# Fitting an antibody to a HicB-like antitoxin

A glutamate projects from the helical face of the HicB-like antitoxin of Acididesulfobacillus acetoxydans, offering its carboxylate to hydrogen-bond donors. It belongs to a site of helix, strands and loops, approached here by an antibody Fv. All structures are computed, and the effect of each mutation is inferred from the modelled interface rather than measured.

Target sequence: MERKFNVVLSWDEEAQVYVVTVPVLPGCVTQGKDREEALERAAEAIQVTLEGLAATGRPIPNGAGEALISEVVVSA

Starting antibody: VH: EVQLLESGGGLVQPGGSLRLSCAASGFTLGPLLSMWVRQAPGKGLEWVSSISGSGSYTFYADTVKGRFTISRDNSKNTLYLQMNSLRAEDTAVYYCARNNGYSIYGLYYWGQGTLVTVSS VL: QSALTQPASVSGSPGQSITISCTGTSSKLFSYMLVSWYQQHPGKAPKLMIYDNSERPSGVSNRFSGSKSGNTASLTISGLQAEDEADYYCSSYIIFSDGVFGTGTKVTVL

Modelled complex:
């Protein structure tokens, strides 16, 4: 069964890679030199994480909920 | 009680091959991320290879890619490392290690290690 | 090679507290990663002392504590005892990357 997980790719200027995080899986982190590699490594990191959850009887969170990026203006 | 036991180490000439095994007993958990970690005499710990619980994903340190193959047989609860084209720098104690599923990255279980010596 | 950097040695007297640092090469990536700490006595397998930055496995003394801030993780040993003399390694596993283990720190109890 296929499952989808939202991921966040953030460019790390210091390391010159994309850092990939998985909002519903805290601690599931990887990196890639470009977006294609980062997403590929994320899929593999997620799979390893889900195996741990299954082995310990913990629920797999819903990873594919709606997410939005928006802006809020503040006085600085 | 959970135990890991490595076997298959020994003395081998450069260019030779060895197959390491790691038998696990006392496990009540499902298949989990497992690793081989080596330590050259007097040196620090060095990650060698990892395999996902299902065996679908394998990972290798650059120093062993193309020469070593990690595998597992979950029906026997056993982890393997096939080591080909061995070099003097592969001389080390080889540990198997496994997480317990609660930590993504903590290696709770370690074997006692098996010595591999690569010498002419 | 991406390595986690540790001091080569740290020493303390019995009863004192000591801290071992573990520093990554990228502060952004390191800030998301979970750090583990291992103790290794001579001739023995490593033992997990801290996982997920600050959690202790069952059976590990509360004299051992872990923290992470910025680009640095720390292992603190309070009430230093003779049996704490060992090598200590941090680890931050990134699937597909080199540098799973830190460079190692020898702790000496004076």
């Amino acid at each position: 069964m296929e499952r989808k997980f939202n991921v966040v790719l953030s460019w790390d200027e210091e390391a010159q890679v994309y850092v990939v995080t998985v909002p519903v899986l805290p601690g599931c982190v990887t990196q890639g030199k470009d977006r294609e590699e980062a997403l590929e490594r994320a899929a593999e990191a997620i799979q390893v994480t889900l195996e741990g959850l299954a082995a310990t009887g913990r629920p797999i969170p819903n990873g594919a909920g709606e997410a939005l990026i928006s802006e809020v203006v503040v006085s600085a | 009680e959970v135990q890991l036991l490595e076997s298959g180490g020994g003395l081998v000439q450069p260019g030779g091959s060895l197959r390491l095994s790691c038998a696990a007993s006392g496990f009540t958990l499902g298949p989990l991320l497992s690793m081989w970690v080596r330590q050259a005499p007097g040196k620090g710990l060095e990650w060698v290879s990892s395999i996902s619980g299902s065996g679908s994903y394998t990972f290798y340190a650059d120093t062993v890619k193309g020469r070593f193959t990690i595998s597992r047989d979950n029906s026997k609860n056993t982890l393997y490392l096939q080591m080909n084209s061995l070099r003097a720098e592969d001389t080390a104690v080889y540990y198997c290690a496994r997480n317990n599923g609660y930590s993504i990255y903590g290696l709770y279980y370690w074997g006692q290690g098996t010595l591999v010596t690569v010498s002419s | 090679q991406s390595a986690l950097t540790q001091p080569a040695s740290v020493s303390g007297s019995p009863g004192q507290s000591i801290t071992i640092s573990c520093t990554g090469t990228s502060s952004k990536l390191f800030s998301y990663m979970l750090v583990s700490w291992y103790q290794q006595h001579p001739g023995k397998a490593p033992k997990l002392m801290i996982y997920d930055n600050s959690e202790r496995p069952s059976g590990v003394s509360n004299r051992f504590s872990g923290s992470k801030s910025g680009n640095t993780a720390s292992l603190t040993i309070s009430g230093l005892q003779a049996e704490d003399e060992a090598d200590y390694y941090c680890s931050s596993y990134i699937i597909f990357s080199d540098g799973v283990f830190g460079t190692g720190t020898k702790v000496t109890v004076l």

Numbering runs sequentially along each chain, and antibody residues are labelled heavy or light. At the start, heavy CDR-H2 holds that glutamate, target Glu51, while light CDR-L1 lies across the strands and CDR-L3 reaches the helix. Each mutant is compared with the parent sequence, the best design up to that point.

## The edges of the site

The first mutant changes heavy tyrosine 102 to aspartate and light methionine 33 to leucine, and predicted binding is essentially unchanged. Heavy Asp102 trades the tyrosine's contact with target Thr56 for a salt bridge to Arg58, and light Leu33 sits closer against target Val29. Hydrogen bonds also appear from heavy Gly30 to target Ala55 and heavy Ser52 to target Glu51. These apparent gains bring no net benefit, and the parent stays.

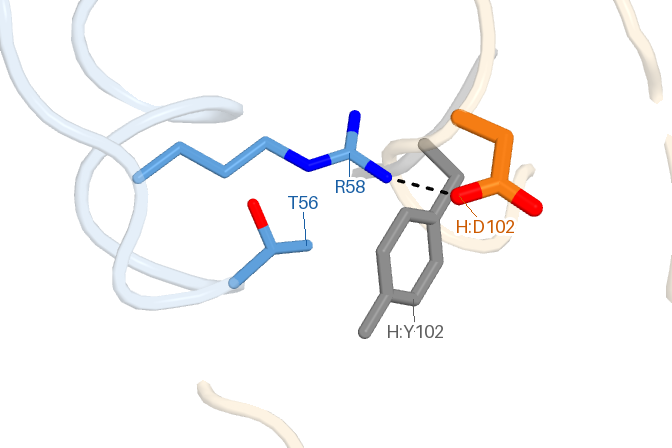
Heavy tyrosine 102 to aspartate near target Thr56 and Arg58, with the old side chain gray, the new one orange and target residues blue. Throughout, dashed lines are the polar contacts of just the one model drawn; the text goes by what most predictions agree on, which may be fewer bonds.

Changing light leucine 29 to glutamate and light leucine 34 to isoleucine reduces predicted binding. Light Leu29 rests against target Val19 and Gln31, which the glutamate only grazes, while light Ile34 keeps the contact with target Gly27. A carboxylate probably fits poorly between a greasy valine and the acidic target Asp12.

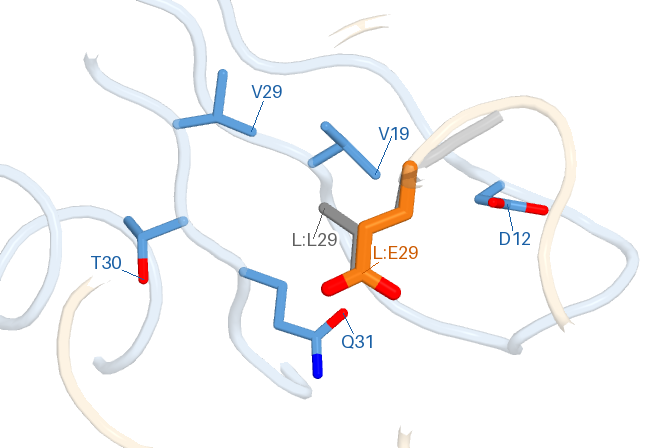
Light leucine 29 to glutamate, with target Asp12, Val19, Val29, Thr30 and Gln31.

Heavy tyrosine 102 to aspartate, now paired with light phenylalanine 96 to histidine, improves predicted binding. The salt bridge and the heavy-chain hydrogen bonds of the first mutant return. Where light Phe96 simply leans on target Glu44, histidine hydrogen-bonds to Glu44 and Thr30 and lies against Arg41. A polar ring suits this charged patch and is the likelier contributor, although it is not tested alone. Both mutations enter the parent sequence.

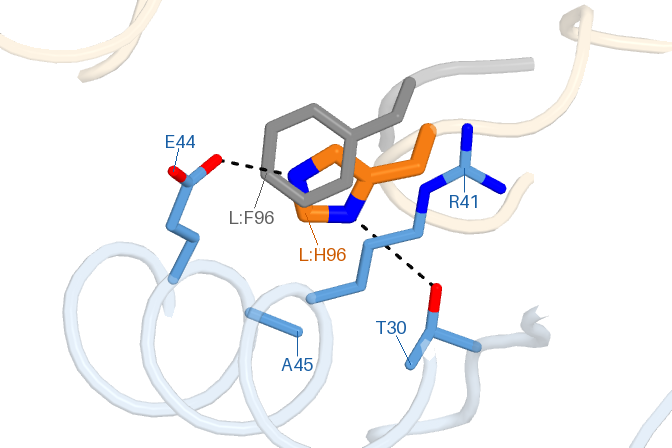
Light phenylalanine 96 to histidine among target Thr30, Arg41, Glu44 and Ala45.

With light lysine 28 to alanine and light methionine 33 to leucine, predicted binding holds about level. Alanine gives up the lysine's hydrogen bond to the backbone of target Trp11 and its contacts with Ser10 and Asp12, while light Leu33 settles against target Val29. Either the lysine matters little or the leucine compensates. Neither mutation is kept.

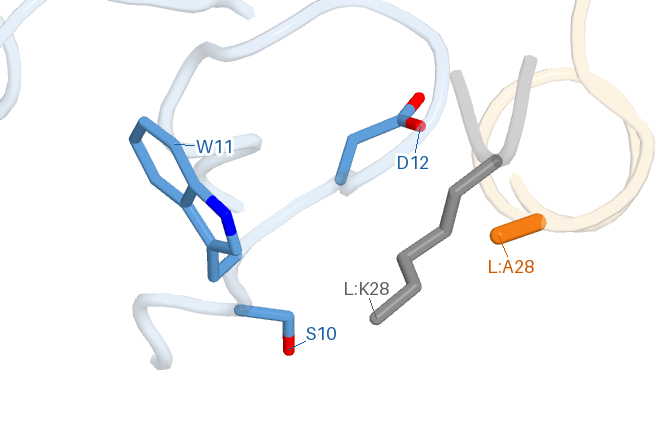
Light lysine 28 to alanine beside target Ser10, Trp11 and Asp12.

## CDR-H2, CDR-L3 and their neighbors

Heavy phenylalanine 59 to valine with light serine 97 to leucine is computed to be unfavorable. The short valine no longer reaches target Val48, and leucine touches target Gln31 without the serine's hydrogen bond. Light His96 also loses its bond to target Thr30, and heavy Gly30 and Ser52 lose theirs. Lost nonpolar cover and lost polar pairing could both contribute.

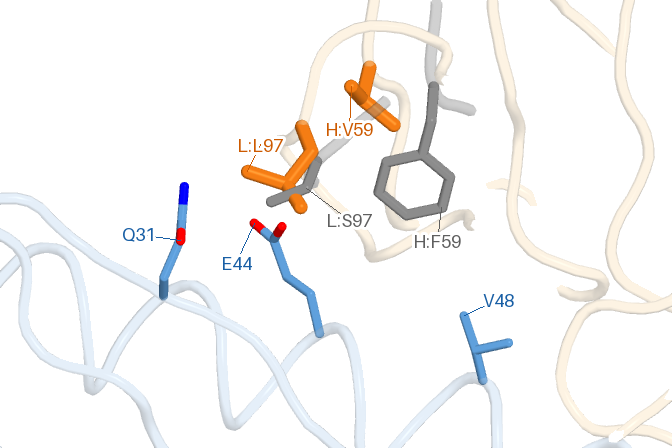
Light serine 97 to leucine and heavy phenylalanine 59 to valine, with target Gln31, Glu44 and Val48.

Predicted binding falls when heavy serine 52 and light lysine 28 both become tyrosine. Light Tyr28 finds a hydrogen bond to target Ser10 in place of the one to Trp11. Heavy Tyr52 lies against target Val48, but the serine's bond to Glu51 is gone, as is the one from the neighboring heavy Gly53 backbone. The bulky ring may push CDR-H2 off the glutamate.

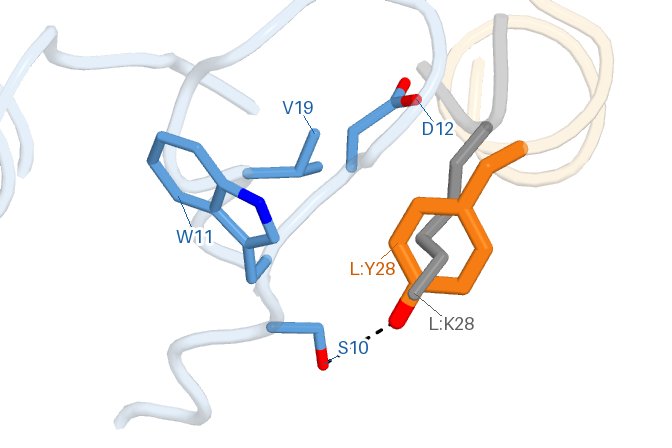
Light lysine 28 to tyrosine, with target Ser10, Trp11, Asp12 and Val19.

Light isoleucine 95 to proline and light histidine 96 to phenylalanine together reduce predicted binding. Proline keeps the contact with target Ala45 but not with Val48. Phenylalanine still meets target Arg41 but cannot make the histidine's hydrogen bonds to Thr30 and Glu44. That is a plausible cause, though this pair cannot separate the two mutations.

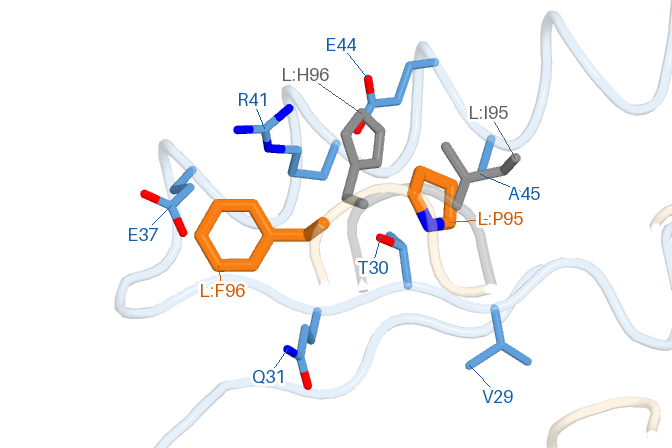
Light histidine 96 to phenylalanine and isoleucine 95 to proline, near target Thr30, Arg41, Glu44 and Ala45.

Light isoleucine 95 to tryptophan with light histidine 96 to leucine is computed to be unfavorable. Tryptophan keeps the contacts with target Ala45 and Val48, adds Thr30 and gains a backbone hydrogen bond to Val29. Leucine, however, only brushes the histidine's former partners. Extra bulk next door does not seem to replace those polar contacts.

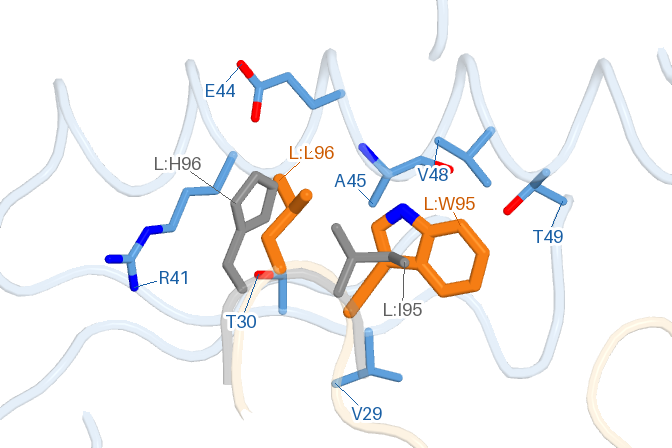
Light isoleucine 95 to tryptophan and histidine 96 to leucine, with target Val29, Thr30, Glu44, Ala45 and Val48.

Mutating heavy isoleucine 104 to leucine and light isoleucine 95 to alanine leaves predicted binding about the same. Heavy Leu104 shifts from target Gly27, Cys28 and Thr49 to Gly52 and Leu53. Light Ala95 gives up the helix contacts but makes a backbone hydrogen bond to target Val29. With light His96 in place, a large side chain at light 95 appears dispensable. The parent is retained.

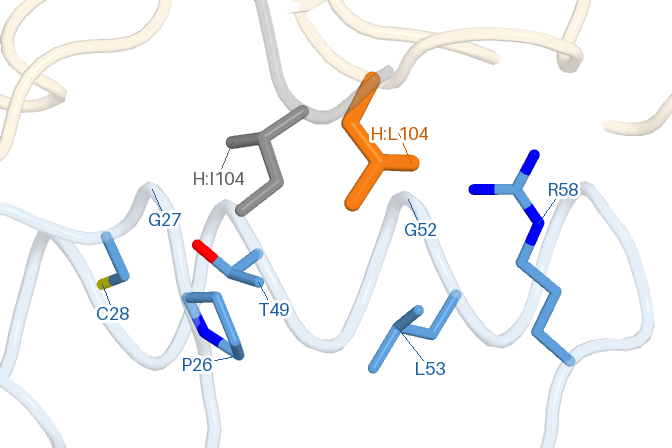
Heavy isoleucine 104 to leucine, with target Gly27, Cys28, Thr49, Gly52 and Leu53.

Heavy glycine 106 to alanine with light isoleucine 94 to asparagine improves predicted binding. Heavy 106 makes no lasting target contact in either form. Light Ile94 lies against target Val29 and Thr30; asparagine keeps the Val29 contact and hydrogen-bonds to Gln31, a natural partner for an amide. The backbones of light His96 and Leu29 also gain bonds to target Gln31 and Asp12, respectively. The polar network offers an explanation, though the alanine could help indirectly. Both mutations are carried forward.

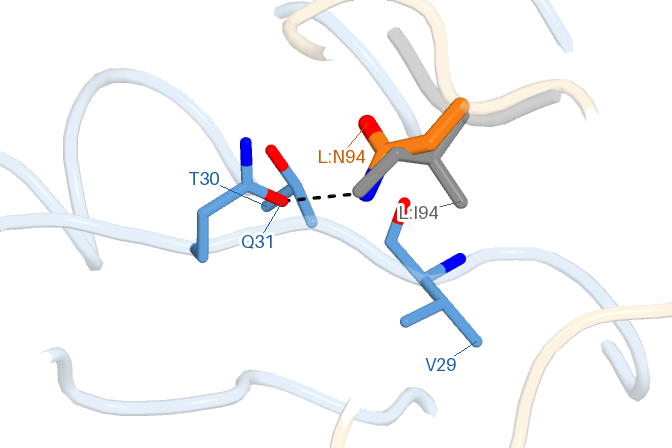
Light isoleucine 94 to asparagine beside target Val29, Thr30 and Gln31.

## Around the strands and the end of the helix

Heavy proline 31 to serine plus light tyrosine 32 to aspartate is computed to be roughly neutral. Heavy 31 stays at the fringe, near target Ala55. Light Asp32 keeps the tyrosine's contacts with target Thr21 and Val29 but loses Val19, and the hydrogen bonds of heavy Gly30 and light Lys28 drop out. The contacts do not explain why this costs so little. The parent stays.

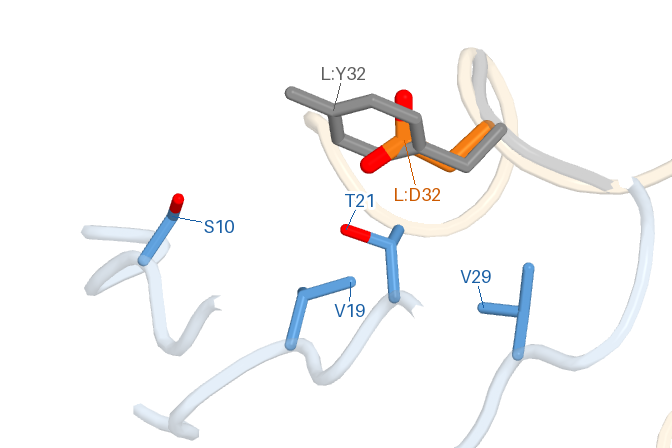
Light tyrosine 32 to aspartate, with target Ser10, Val19, Thr21 and Val29.

Predicted binding is little changed by heavy leucine 29 to serine and heavy glycine 30 to alanine. Serine loses the leucine's contact with target Thr56, which heavy Leu32 picks up. Alanine rests on target Ala55 instead of hydrogen-bonding to its backbone. This edge seems to accept several arrangements, and neither mutation is adopted.

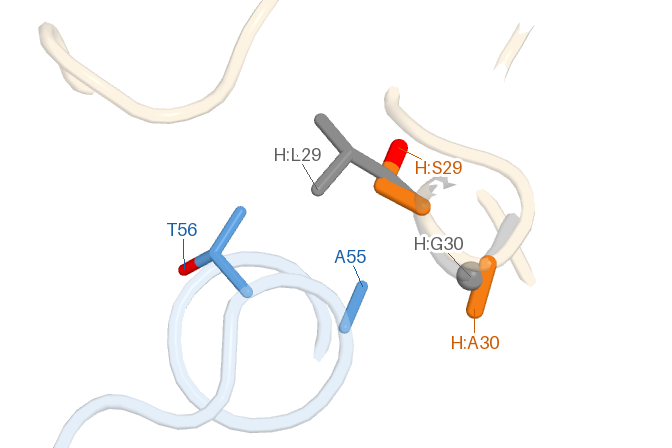
Heavy glycine 30 to alanine and leucine 29 to serine, near target Ala55 and Thr56.

Combining heavy serine 52 to tyrosine with light histidine 96 to isoleucine sharply reduces predicted binding. Heavy Tyr52 again meets target Val48 while the bonds from heavy 52 and 53 to Glu51 disappear. Light Ile96 touches target Arg41, Glu44 and Ala45, but the bonds to Thr30, Gln31 and Glu44 are lost. Disturbing both polar clusters at once probably explains the size of the drop.

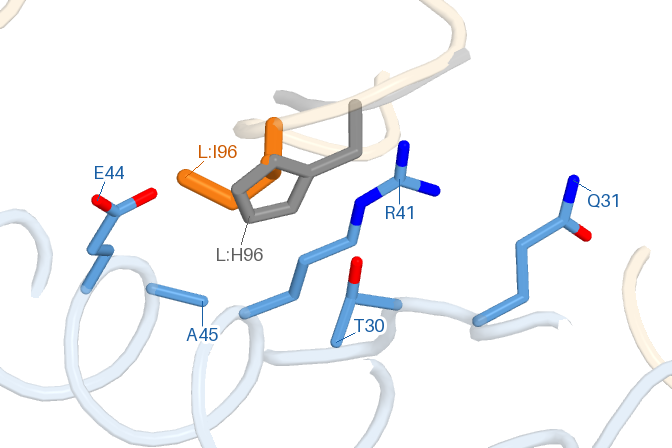
Light histidine 96 to isoleucine among target Thr30, Gln31, Arg41, Glu44 and Ala45.

When heavy leucine 29 and heavy isoleucine 104 both become phenylalanine, predicted binding is effectively unchanged. Heavy Phe29 keeps the contact with target Thr56, and heavy Phe104 keeps target Gly27 and Thr49 while losing Cys28. The rings do much the same job as the aliphatic side chains, so the parent stands.

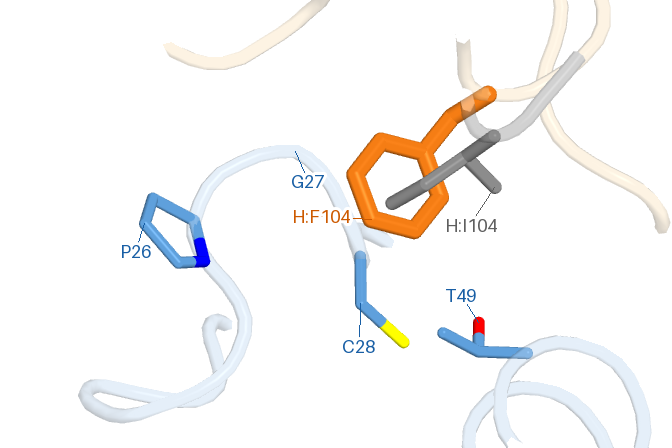
Heavy isoleucine 104 to phenylalanine, with target Pro26, Gly27, Cys28 and Thr49.

Heavy glycine 30 to asparagine with light serine 26 to threonine makes no clear difference to predicted binding. Asparagine hydrogen-bonds to the backbone of target Ala55, taking over from the glycine's main chain. Light Ser26 only skims target Glu14, so threonine loses little by making no stable contact. Neither is kept.

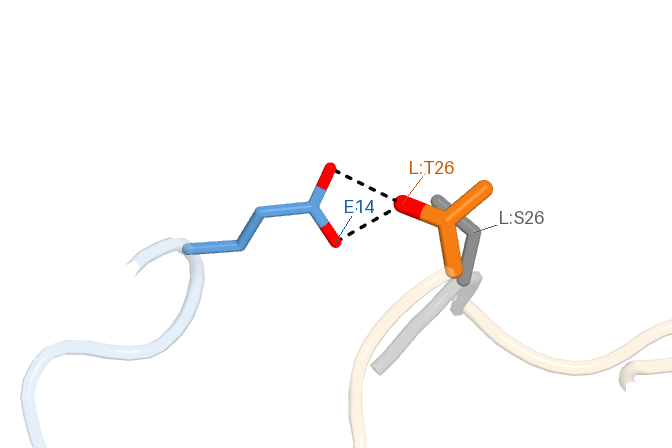
Light serine 26 to threonine near target Glu14.

For heavy aspartate 102 to tryptophan and heavy tyrosine 105 to isoleucine, predicted binding stays about the same. Tryptophan replaces the salt bridge by lying against target Thr56 and Arg58, and heavy Gly101 loses its backbone bond to that arginine. Heavy Ile105 sheds contacts that are already faint. The salt bridge therefore looks optional, and the parent remains.

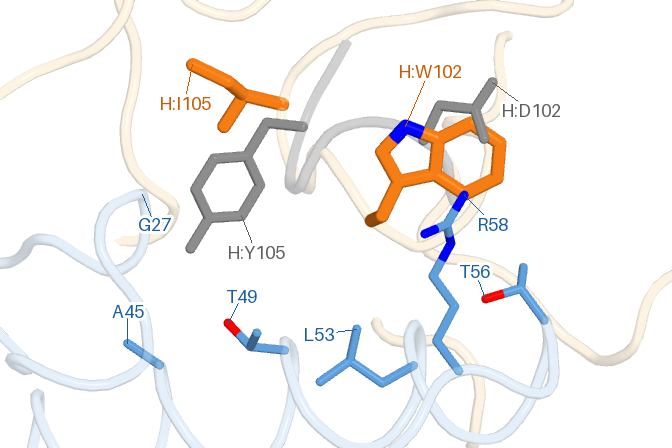
Heavy aspartate 102 to tryptophan and tyrosine 105 to isoleucine, with target Gly27, Thr49, Thr56 and Arg58.

## CDR-H2 at target Glu51

Heavy serine 52 to glycine together with light isoleucine 95 to proline is computed to be favorable. Glycine gives up the serine's bond to target Glu51, but heavy Tyr57 shifts from target Glu44 onto Glu51, and heavy Phe59 takes over at Glu44. Light Pro95 again keeps target Ala45 and releases Val48, this time with light His96 beside it. Glycine may let CDR-H2 settle and proline may stiffen CDR-L3, but their shares are unknown. Both join the parent sequence.

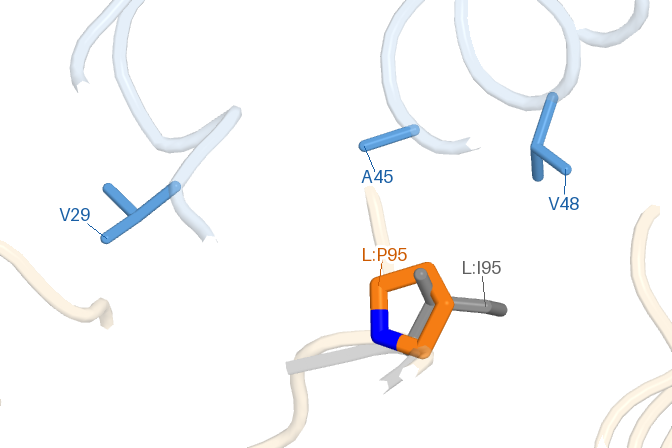
Light isoleucine 95 to proline, with target Val29, Ala45 and Val48.

Heavy glycine 52 to arginine with light serine 26 to isoleucine greatly reduces predicted binding. Despite its charge, arginine forms no salt bridge with target Glu51. It lies against Val48, and hydrogen bonds from heavy Gly53 and Ser54 to the glutamate are lost. As with tyrosine, bulk seems to be the problem. Light Ile26 also swaps a hydrogen bond to target Asp12, present in this parent, for contact with Ala15.

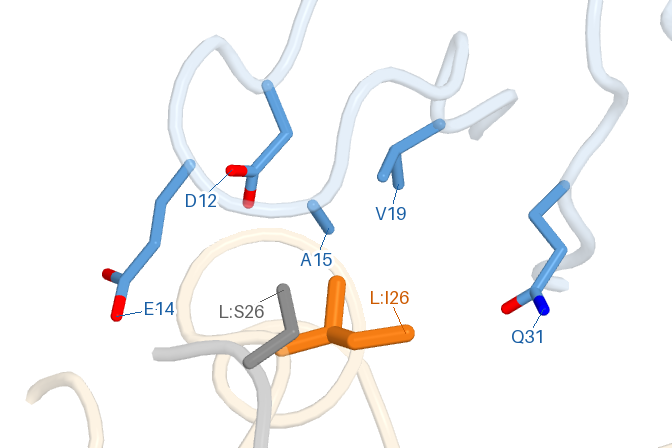
Light serine 26 to isoleucine, with target Asp12, Glu14 and Ala15.

## The whole interface

The best design carries heavy Gly52, Asp102 and Ala106 with light Asn94, Pro95 and His96. Its predicted binding is greatly improved over the start, and its modelled interface is confident.

Final antibody: VH: EVQLLESGGGLVQPGGSLRLSCAASGFTLGPLLSMWVRQAPGKGLEWVSSIGGSGSYTFYADTVKGRFTISRDNSKNTLYLQMNSLRAEDTAVYYCARNNGDSIYALYYWGQGTLVTVSS VL: QSALTQPASVSGSPGQSITISCTGTSSKLFSYMLVSWYQQHPGKAPKLMIYDNSERPSGVSNRFSGSKSGNTASLTISGLQAEDEADYYCSSYNPHSDGVFGTGTKVTVL

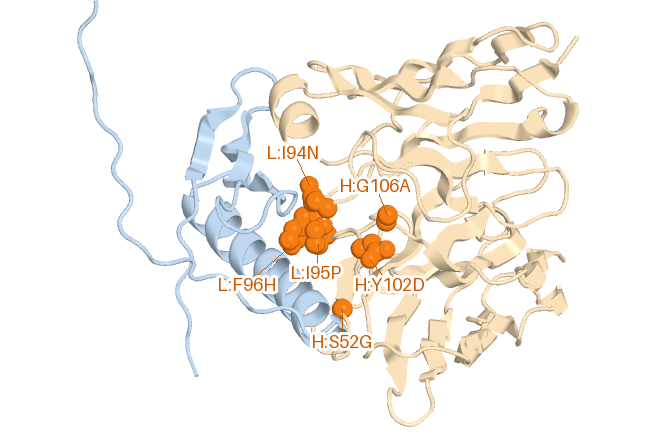
The final complex, with the target pale blue, the antibody pale orange and side chains that differ from the start as orange spheres.

The predictions favor two polar anchors. One is light CDR-L3, where histidine at 96 bonds to target Thr30, Gln31 and Glu44, and asparagine at 94 pairs with Gln31. The other is heavy Gly53 and Ser54 holding target Glu51, with a small residue at heavy 52 leaving them room.

Around these anchors, the models favor keeping aromatic cover from heavy Tyr57 and Phe59 near target Val48, and a nonpolar side chain at light 29 against target Val19. Heavy 104 accepts several hydrophobic shapes, and light 95 can be compact. Heavy 29 to 31 and 102 appear permissive; even the Asp102 salt bridge is not among the steady contacts of the final model.

The changes to avoid are bulk at heavy 52 and a nonpolar residue at light 96, since every mutant introducing either has reduced predicted binding. On more limited evidence, the predictions also disfavor an acid at light 29 and shortening heavy 59 while making light 97 nonpolar.